# Minibinder design against Imm1

The target is the immunity protein Imm1 from Streptomyces.

Target sequence: MNRTDLAYQVSLTLGDHIDDFDIDAIVEDLIENHDGPLNSIDDIEDTAYWAAVEKHDTTQAHDADATNDDGSEDIAWLGVQAGILVHDNGPEVMILNHEKDGYTSEVMPSTSLPLSLDADHDAMVKAAETALQAAGWETVGDWDDVDTGYTVKVRRA

Starting binder sequence: SSFIERIFDELEELYENYGHRFSRAKQIEFEALLEEVKRQYRETGDEERVLRRISDVLKDRFIGVYFLLVKAAYRILQQ

Predicted structure:
């Protein structure tokens, strides 16, 4: 498989948006980071593929990532809904940014807590707060019960 | 409609409302995911496998959408 064939495959996944990306740079990135010969983009895990594509987007201004402004807040979500979307793991905590219009983006990826979904409220909250502190965050105020678990405002420690 | 079909509708609504906030690459990725999972469900009928695929990708790449989708799914199941 040569670079021209890989570039064609990448172009097919981008459709009408091919002019917004540096296709050759994507192909070089994929080849350089693959163990052994790369014969098809199908040999690449989807997450790694789209990360390489995103890196070579030529239209992205260096805008802020989804970061705080005066109208948004950072919220920790302690998720305890097992199985509702086939979530088989125990409780997890993550940090999300909520903008005024409801737009929600990632601040801290999910961290699994070393507890079962049967753990009591105080144990879950304590474990979540420990994980938040370890990541450099502190809670602001009390945890609120929500349908999918618990939420609390957070700030960087 | 079935639970998974309502999940597909919710994903489309979330994208309609918030997709313009994604990077260009994430927009393309999300659209590809939605097309893929609908096709997989149409071809296999395997709701659990399709929901697991959705959940895994959203948790990894679209955590804000994952959060909102879980909330919507809870409401659907309470109906």
């Amino acid at each position: 498989m040569n670079r021209t064939d890989l570039a064609y495959q990448v172009s097919l996944t981008l459709g009408d948006h091919i002019d917004d990306f540096d296709i050759d740079a994507i192909v070089e990135d994929l080849i350089e980071n693959h163990d052994g010969p790369l014969n098809s983009i199908d040999d690449i895990e989807d997450t790694a593929y789209w990360a390489a594509v995103e890196k070579h987007d030529t239209t992205q201004a260096h805008d802020a990532d989804a970061t705080n402004d005066d109208g948004s807040e950072d919220i920790a979500w302690l998720g305890v809904q097992a199985g509702i979307l086939v979530h088989d793991n125990g409780p997890e905590v993550m940090i999300l940014n909520h903008e005024k219009d409801g737009y929600t983006s990632e601040v801290m990826p999910s961290t699994s807590l070393p507890l079962s979904l049967d753990a009591d409220h105080d144990a879950m909250v304590k474990a979540a707060e420990t994980a938040l502190q370890a990541a450099g965050w502190e809670t602001v105020g009390d945890w609120d019960d929500v349908d999918t678990g618990y939420t609390v405002k957070v700030r960087r420690a | 409609s079935s639970f998974i079909e309502r999940i597909f509708d919710e994903l489309e609504e979330l994208y309609e409302n918030y997709g313009h906030r994604f990077s260009r690459a994430k927009q393309i990725e999300f659209e590809a995911l939605l097309e893929e999972v609908k096709r997989q469900y149409r071809e296999t009928g395997d709701e659990e496998r399709v929901l697991r695929r959705i959940s895994d990708v959203l948790k990894d790449r679209f955590i804000g959408v994952y959060f909102l989708l879980v909330k919507a799914a809870y409401r659907i199941l309470q109906q």

All structures and binding effects described here are computed predictions, not measurements.

## Helix 1 and the target's Y103

Trial 1 makes the binder mutation Y18H. Predicted affinity goes up, and the variant becomes the reference, the running best on which new mutations are made. Y18 lies against the target's G102 and Y103, while the smaller histidine keeps only Y103. Elsewhere, the binder's D60 settles against the target's T47, and its E36 no longer sits near the like-charged target D46. These distant shifts may help, but the local contacts do not explain the gain.

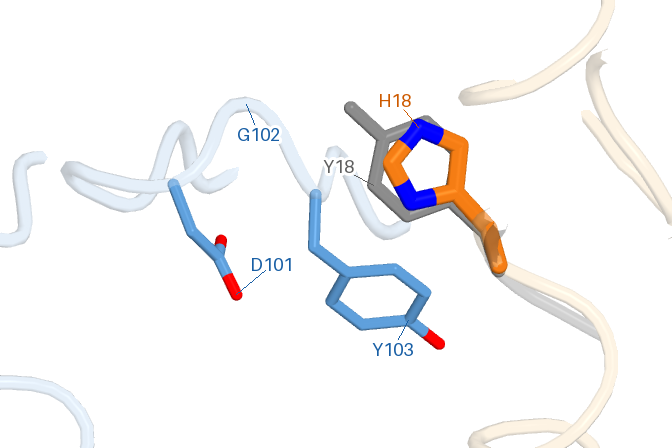
Y18H beside target D101, G102 and Y103, with the old side chain gray, the new one orange and target residues blue. Dashes in these pictures mark polar contacts in a single prediction; the text counts only contacts that most of the models share.

Trial 2 tests R21K/L51I. In terms of binding the target, the pair presumably makes the binder inferior to the reference. K21 keeps the salt bridges to the target's E99 and D101 and the contact with Y103, but loses a backbone hydrogen bond to H62. I51 touches the target's L85 as leucine does. The lost bond is a possible cause, though neither mutation is isolated.

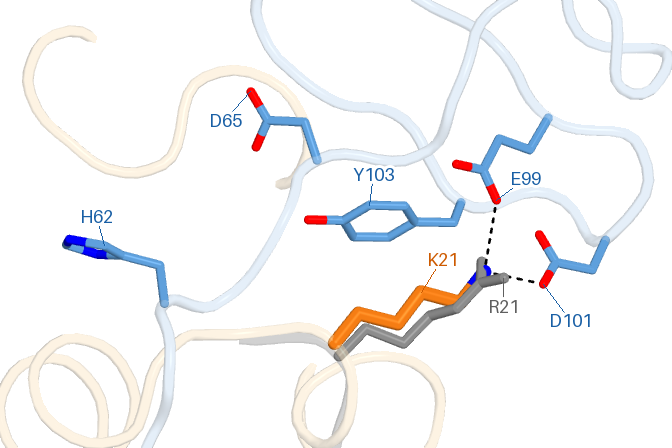
R21K among target H62, E99, D101 and Y103.

## Helices 2 and 4 and the target's tryptophans

Trial 3 combines E29F/F67L/V70Q. Probably, this leaves the binder holding the target far less tightly. In the reference, E29 lies on the target's W50, F67 on its W77 and L96, and V70 among its W77, Q81, I84, L85 and T148. The variant cannot be placed reliably; a smaller residue at 67 and a polar one at 70 may cover this largely hydrophobic surface poorly.

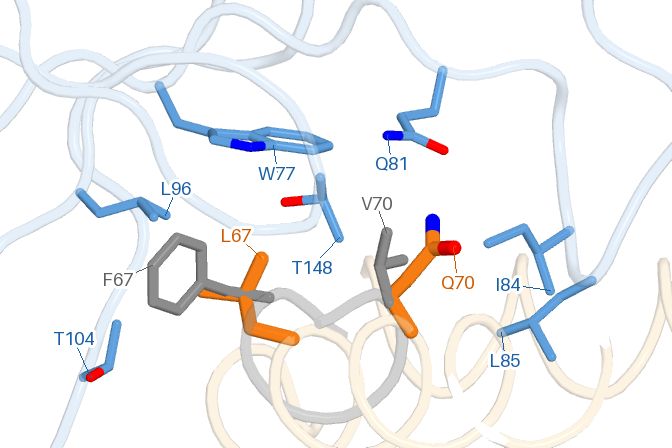
V70Q and F67L with target W77, I84, L85 and L96.

Trial 4 is Y66F. Predicted affinity falls sharply, and no dependable binding mode emerges. The binder's Y66 sets its ring against the target's W77, L85 and M94 and hydrogen bonds to N89 and E92. Phenylalanine lacks only the hydroxyl, which suggests that those bonds help anchor helix 4.

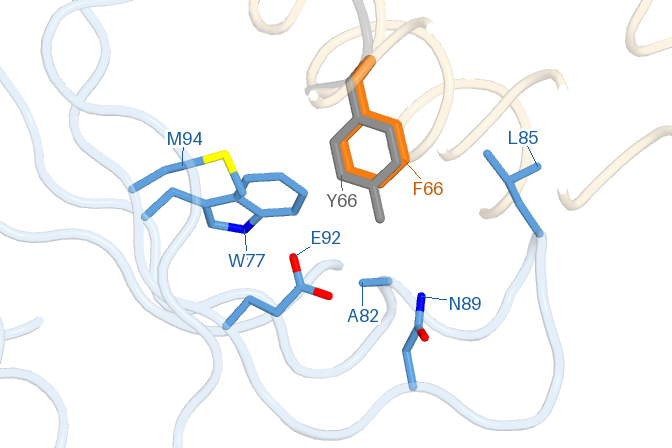
Y66F amid target W77, L85, N89, E92 and M94.

Trial 5 introduces F22W/E29D/F67L, which presumably makes the binder far inferior to the reference at binding. Beforehand, F22 makes a backbone hydrogen bond to the target's H62, while E29 and F67 cover the target's W50 and W77 respectively. The new contacts are uncertain. Sharing F67L with trial 3 casts suspicion on losing that ring, but both trials also change E29.

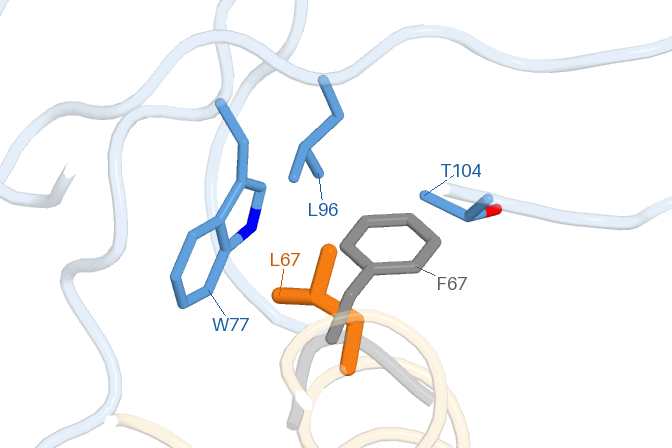
F67L next to target W77, L96 and T104.

Trial 6 makes Y74Q, which probably leaves the binder attached less tightly. The tyrosine rests on the target's I84 and D147. The variant's position is unresolved, but a flexible amide is plausibly a poor substitute for a broad ring against isoleucine.

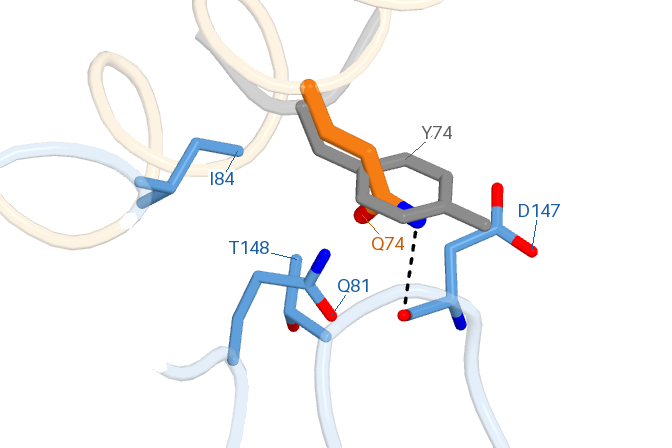
Y74Q near target Q81, I84, D147 and T148.

Trial 7 tests I7L/I28V/L77T. Predicted affinity goes down, with no trustworthy placement. In the reference, I7 grazes the target's L85, I28 nestles among its L14, H17, F21 and W50, and L77 meets its I84. Valine and threonine are shorter and less favorable in helices, so either could loosen the fit.

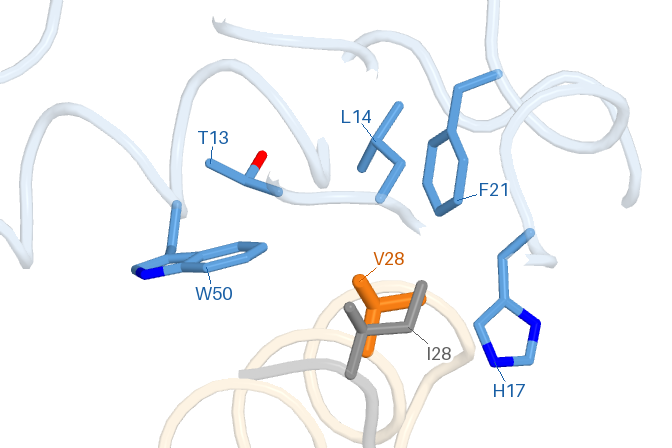
I28V facing target L14, H17, F21 and W50.

## Helix 3 and the surrounding contacts

Trial 8 is R61K. For binding, it presumably makes the design inferior to the reference. R61 lies along the target's T47 and W50 and forms a salt bridge with E54. Lysine keeps the charge but yields no clear arrangement, suggesting that arginine's reach and flat guanidinium group matter too.

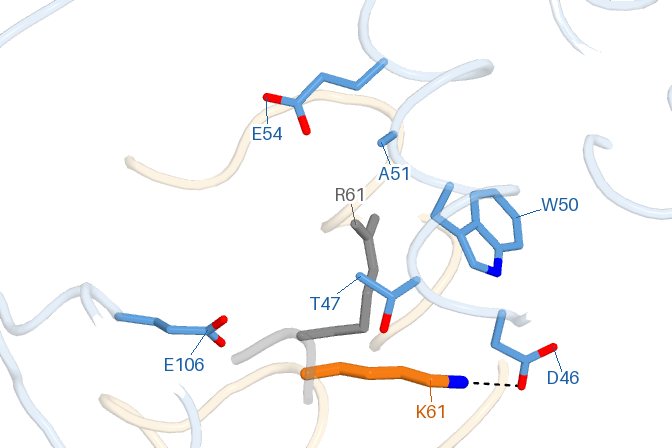
R61K with target T47, W50 and E54.

Trial 9 combines E29L/L69Y/V70T. Probably, the binder holds the target about as tightly, and the reference stays. L29 still covers the target's W50, so glutamate seems dispensable there. Y69 loses leucine's contact with the target's L85, and T70 retains only W77 of valine's partners. The binder's F67 gains the target's T151, so gains and losses may cancel.

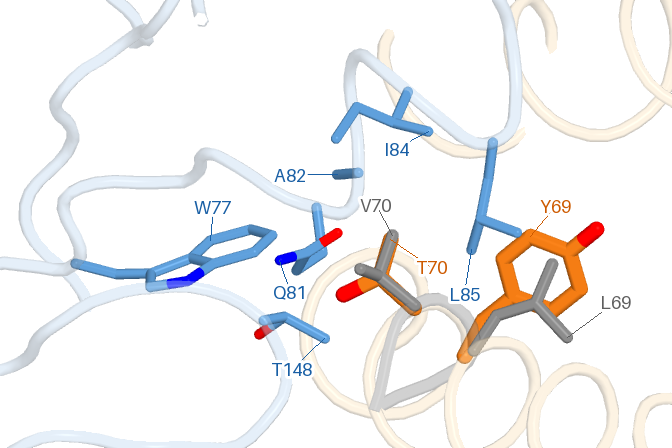
V70T and L69Y near target W77, I84 and L85.

Trial 10 introduces R21Q/K26Y/D60G. Predicted affinity drops steeply, and the complex is poorly defined. Glutamine cannot form R21's salt bridges to the target's E99 and D101, tyrosine removes a positive charge beside the target's E54, and glycine removes the side chain that meets the target's T47. Glycine may also weaken helix 3; any of these could contribute.

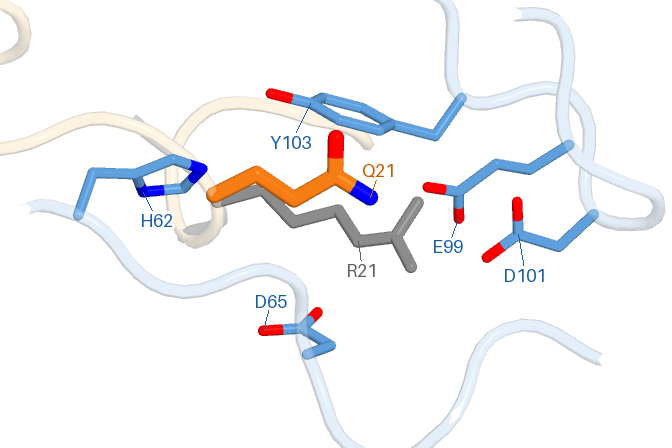
R21Q, laid onto the earlier design's pose, with target E99, D101 and Y103.

Trial 11 tests L51P/R61Y, presumably leaving the binder far inferior to the reference in affinity. No convincing binding mode results. Proline replaces a leucine that touches the target's L85 and may disrupt helix 3, while tyrosine cannot keep the salt bridge to the target's E54.

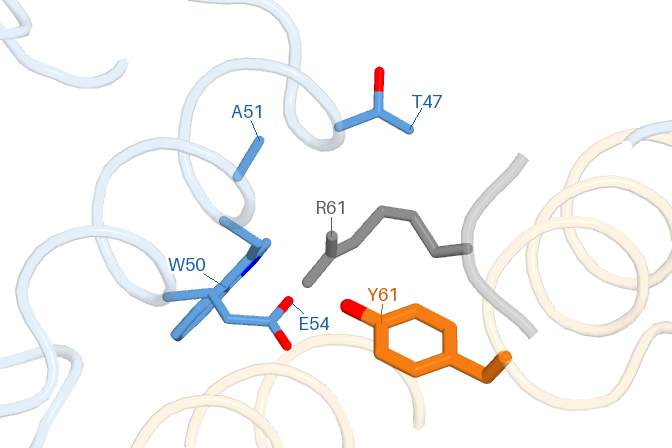
R61Y, overlaid on the earlier design's pose, with target T47, W50 and E54.

Trial 12 makes H20Y, which probably loosens binding. H20, in helix 1, only brushes the target's H62, and the variant cannot be positioned with confidence. The contacts do not explain this loss.

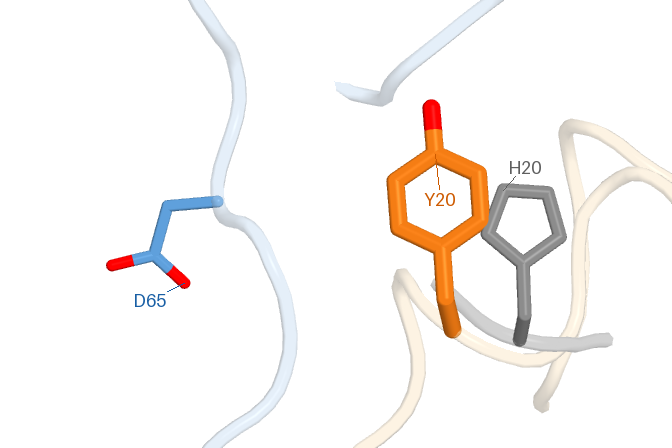
H20Y with target D65.

Trial 13 is R61I. Predicted affinity goes far down, with the binder's placement unsettled. Short, branched isoleucine cannot pair with the target's E54. Since lysine costs less, both charge and shape appear to count here.

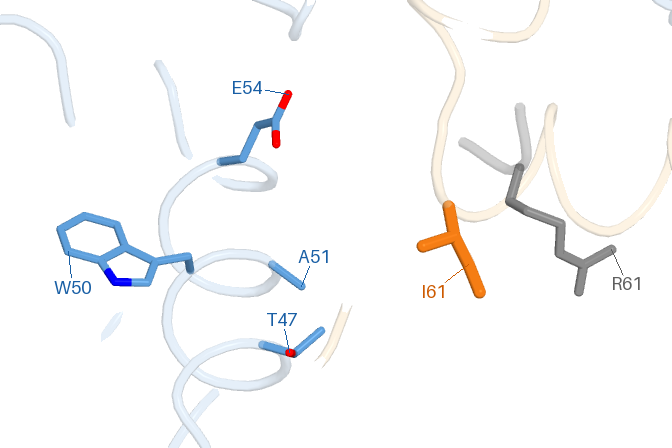
R61I beside target T47, W50, A51 and E54.

Trial 14 pairs A25R/Y66V, which presumably makes binding far inferior to that of the reference. A25 sits close against the target's F21, V53 and E54, where arginine may not fit. Valine removes both the ring and the hydroxyl of the binder's Y66. The new geometry is unreliable, and given trial 4, the change at 66 could suffice.

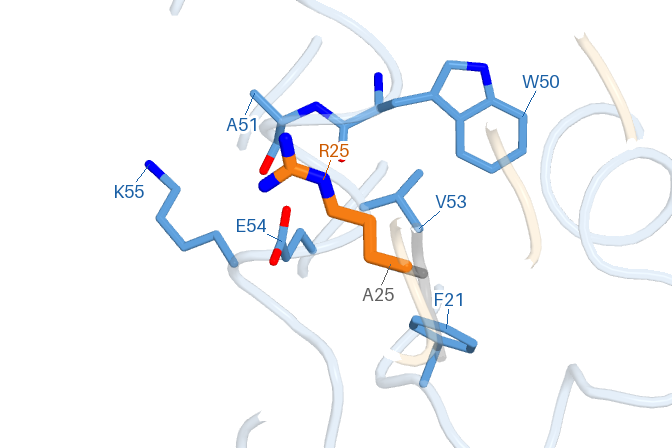
A25R, placed on the earlier design's pose, with target F21, V53 and E54.

## The target's I84, F21 and M94 patches

Trial 15 makes F3L. Probably, the binder grips the target less tightly. F3 skims the target's I84 and L85, whereas L3 and the binder's A73 both settle against I84. These added contacts do not account for the decline.

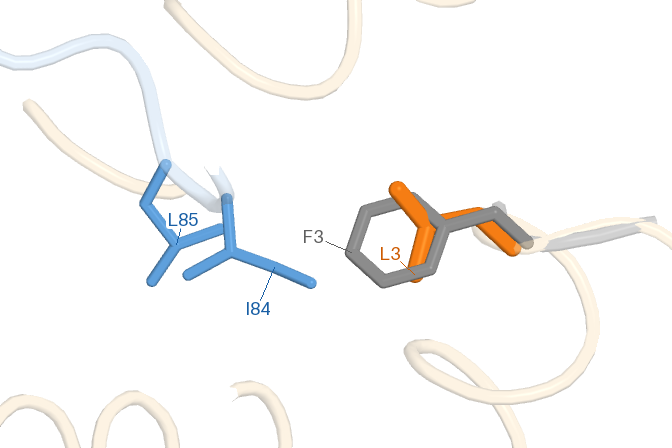
F3L near target I84 and L85.

Trial 16 combines F22Y/I28L/K71A. Predicted affinity rises greatly, and this becomes the reference. Y22 trades the backbone hydrogen bond to the target's H62 for contact with Y103, and the binder's H18 now reaches the target's G102. L28 keeps the target's L14, H17, F21 and W50, while position 71 remains marginal at the target's T148. Aromatic packing at 22 or a better fit at 28 may be responsible, but the effects are not separated.

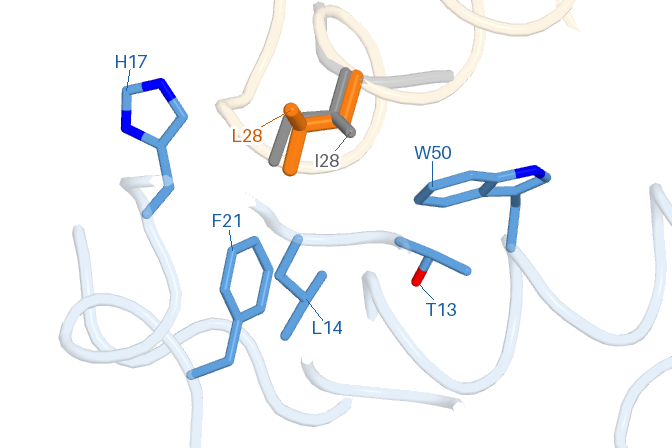
I28L among target L14, H17, F21 and W50.

Trial 17 tests I63P/L77K. In terms of binding, the pair presumably makes the binder superior to the reference, and it is kept. P63 retains the target's M94 and E106 but gives up L96, P109 and S110; proline may be tolerated because it lies near the start of helix 4. Where L77 only grazes the target's I84, K77 lies against it and hydrogen bonds to the backbone of G83 and I84. Those bonds, with new packing of the binder's K59 against the target's E92 and S110, may outweigh the lost contacts.

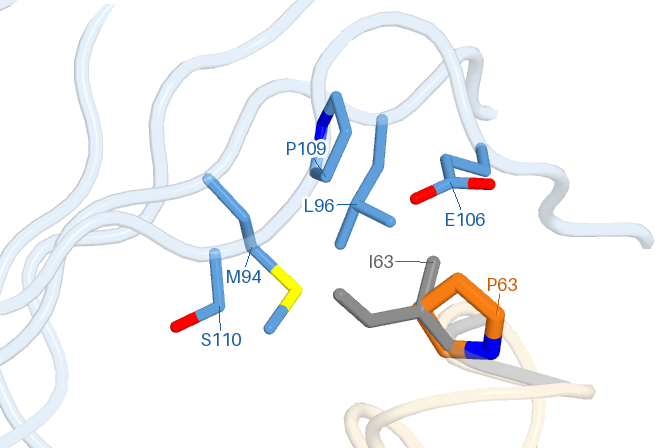
I63P with target M94, L96, E106, P109 and S110.

## The whole interface

The best design carries Y18H/F22Y/I28L/I63P/K71A/L77K. Its interface is modelled with confidence, and it is predicted to bind far better than the start.

Final binder sequence: SSFIERIFDELEELYENHGHRYSRAKQLEFEALLEEVKRQYRETGDEERVLRRISDVLKDRFPGVYFLLVAAAYRIKQQ

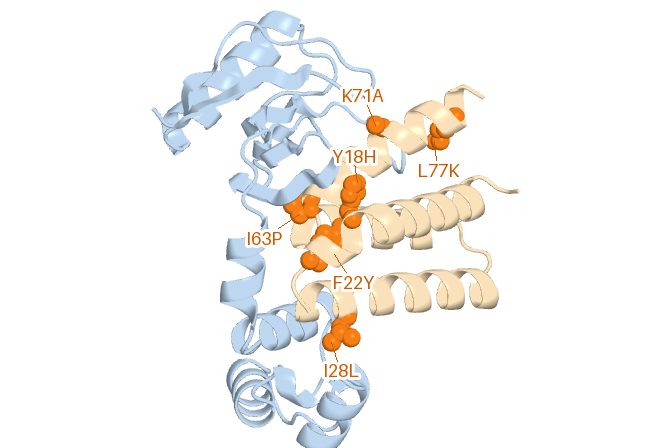
The final complex, with the target pale blue, the binder pale orange and side chains that differ from the start as orange spheres.

The predictions most clearly favor a binder with tyrosine at 66, hydroxyl included, against the target's W77 and M94; arginine at 61 to pair with the target's E54; tyrosine at 74 over the target's I84; and histidine at 18 beside the target's Y103.

Combined mutations give weaker support to R21 for the target's acidic E99 and D101, Y22 for its Y103, small A25 and aliphatic L28 for its F21 patch, F67 for its W77, and P63 together with a K77 that reaches the target's backbone.

The predictions argue against replacing the binder's R61, Y66 or Y74, with even conservative swaps faring poorly at 61 and 66, and against assuming that peripheral F3 and H20 are free to change. Less certainly, they also disfavor bulk at 25 and proline or glycine within helix 3.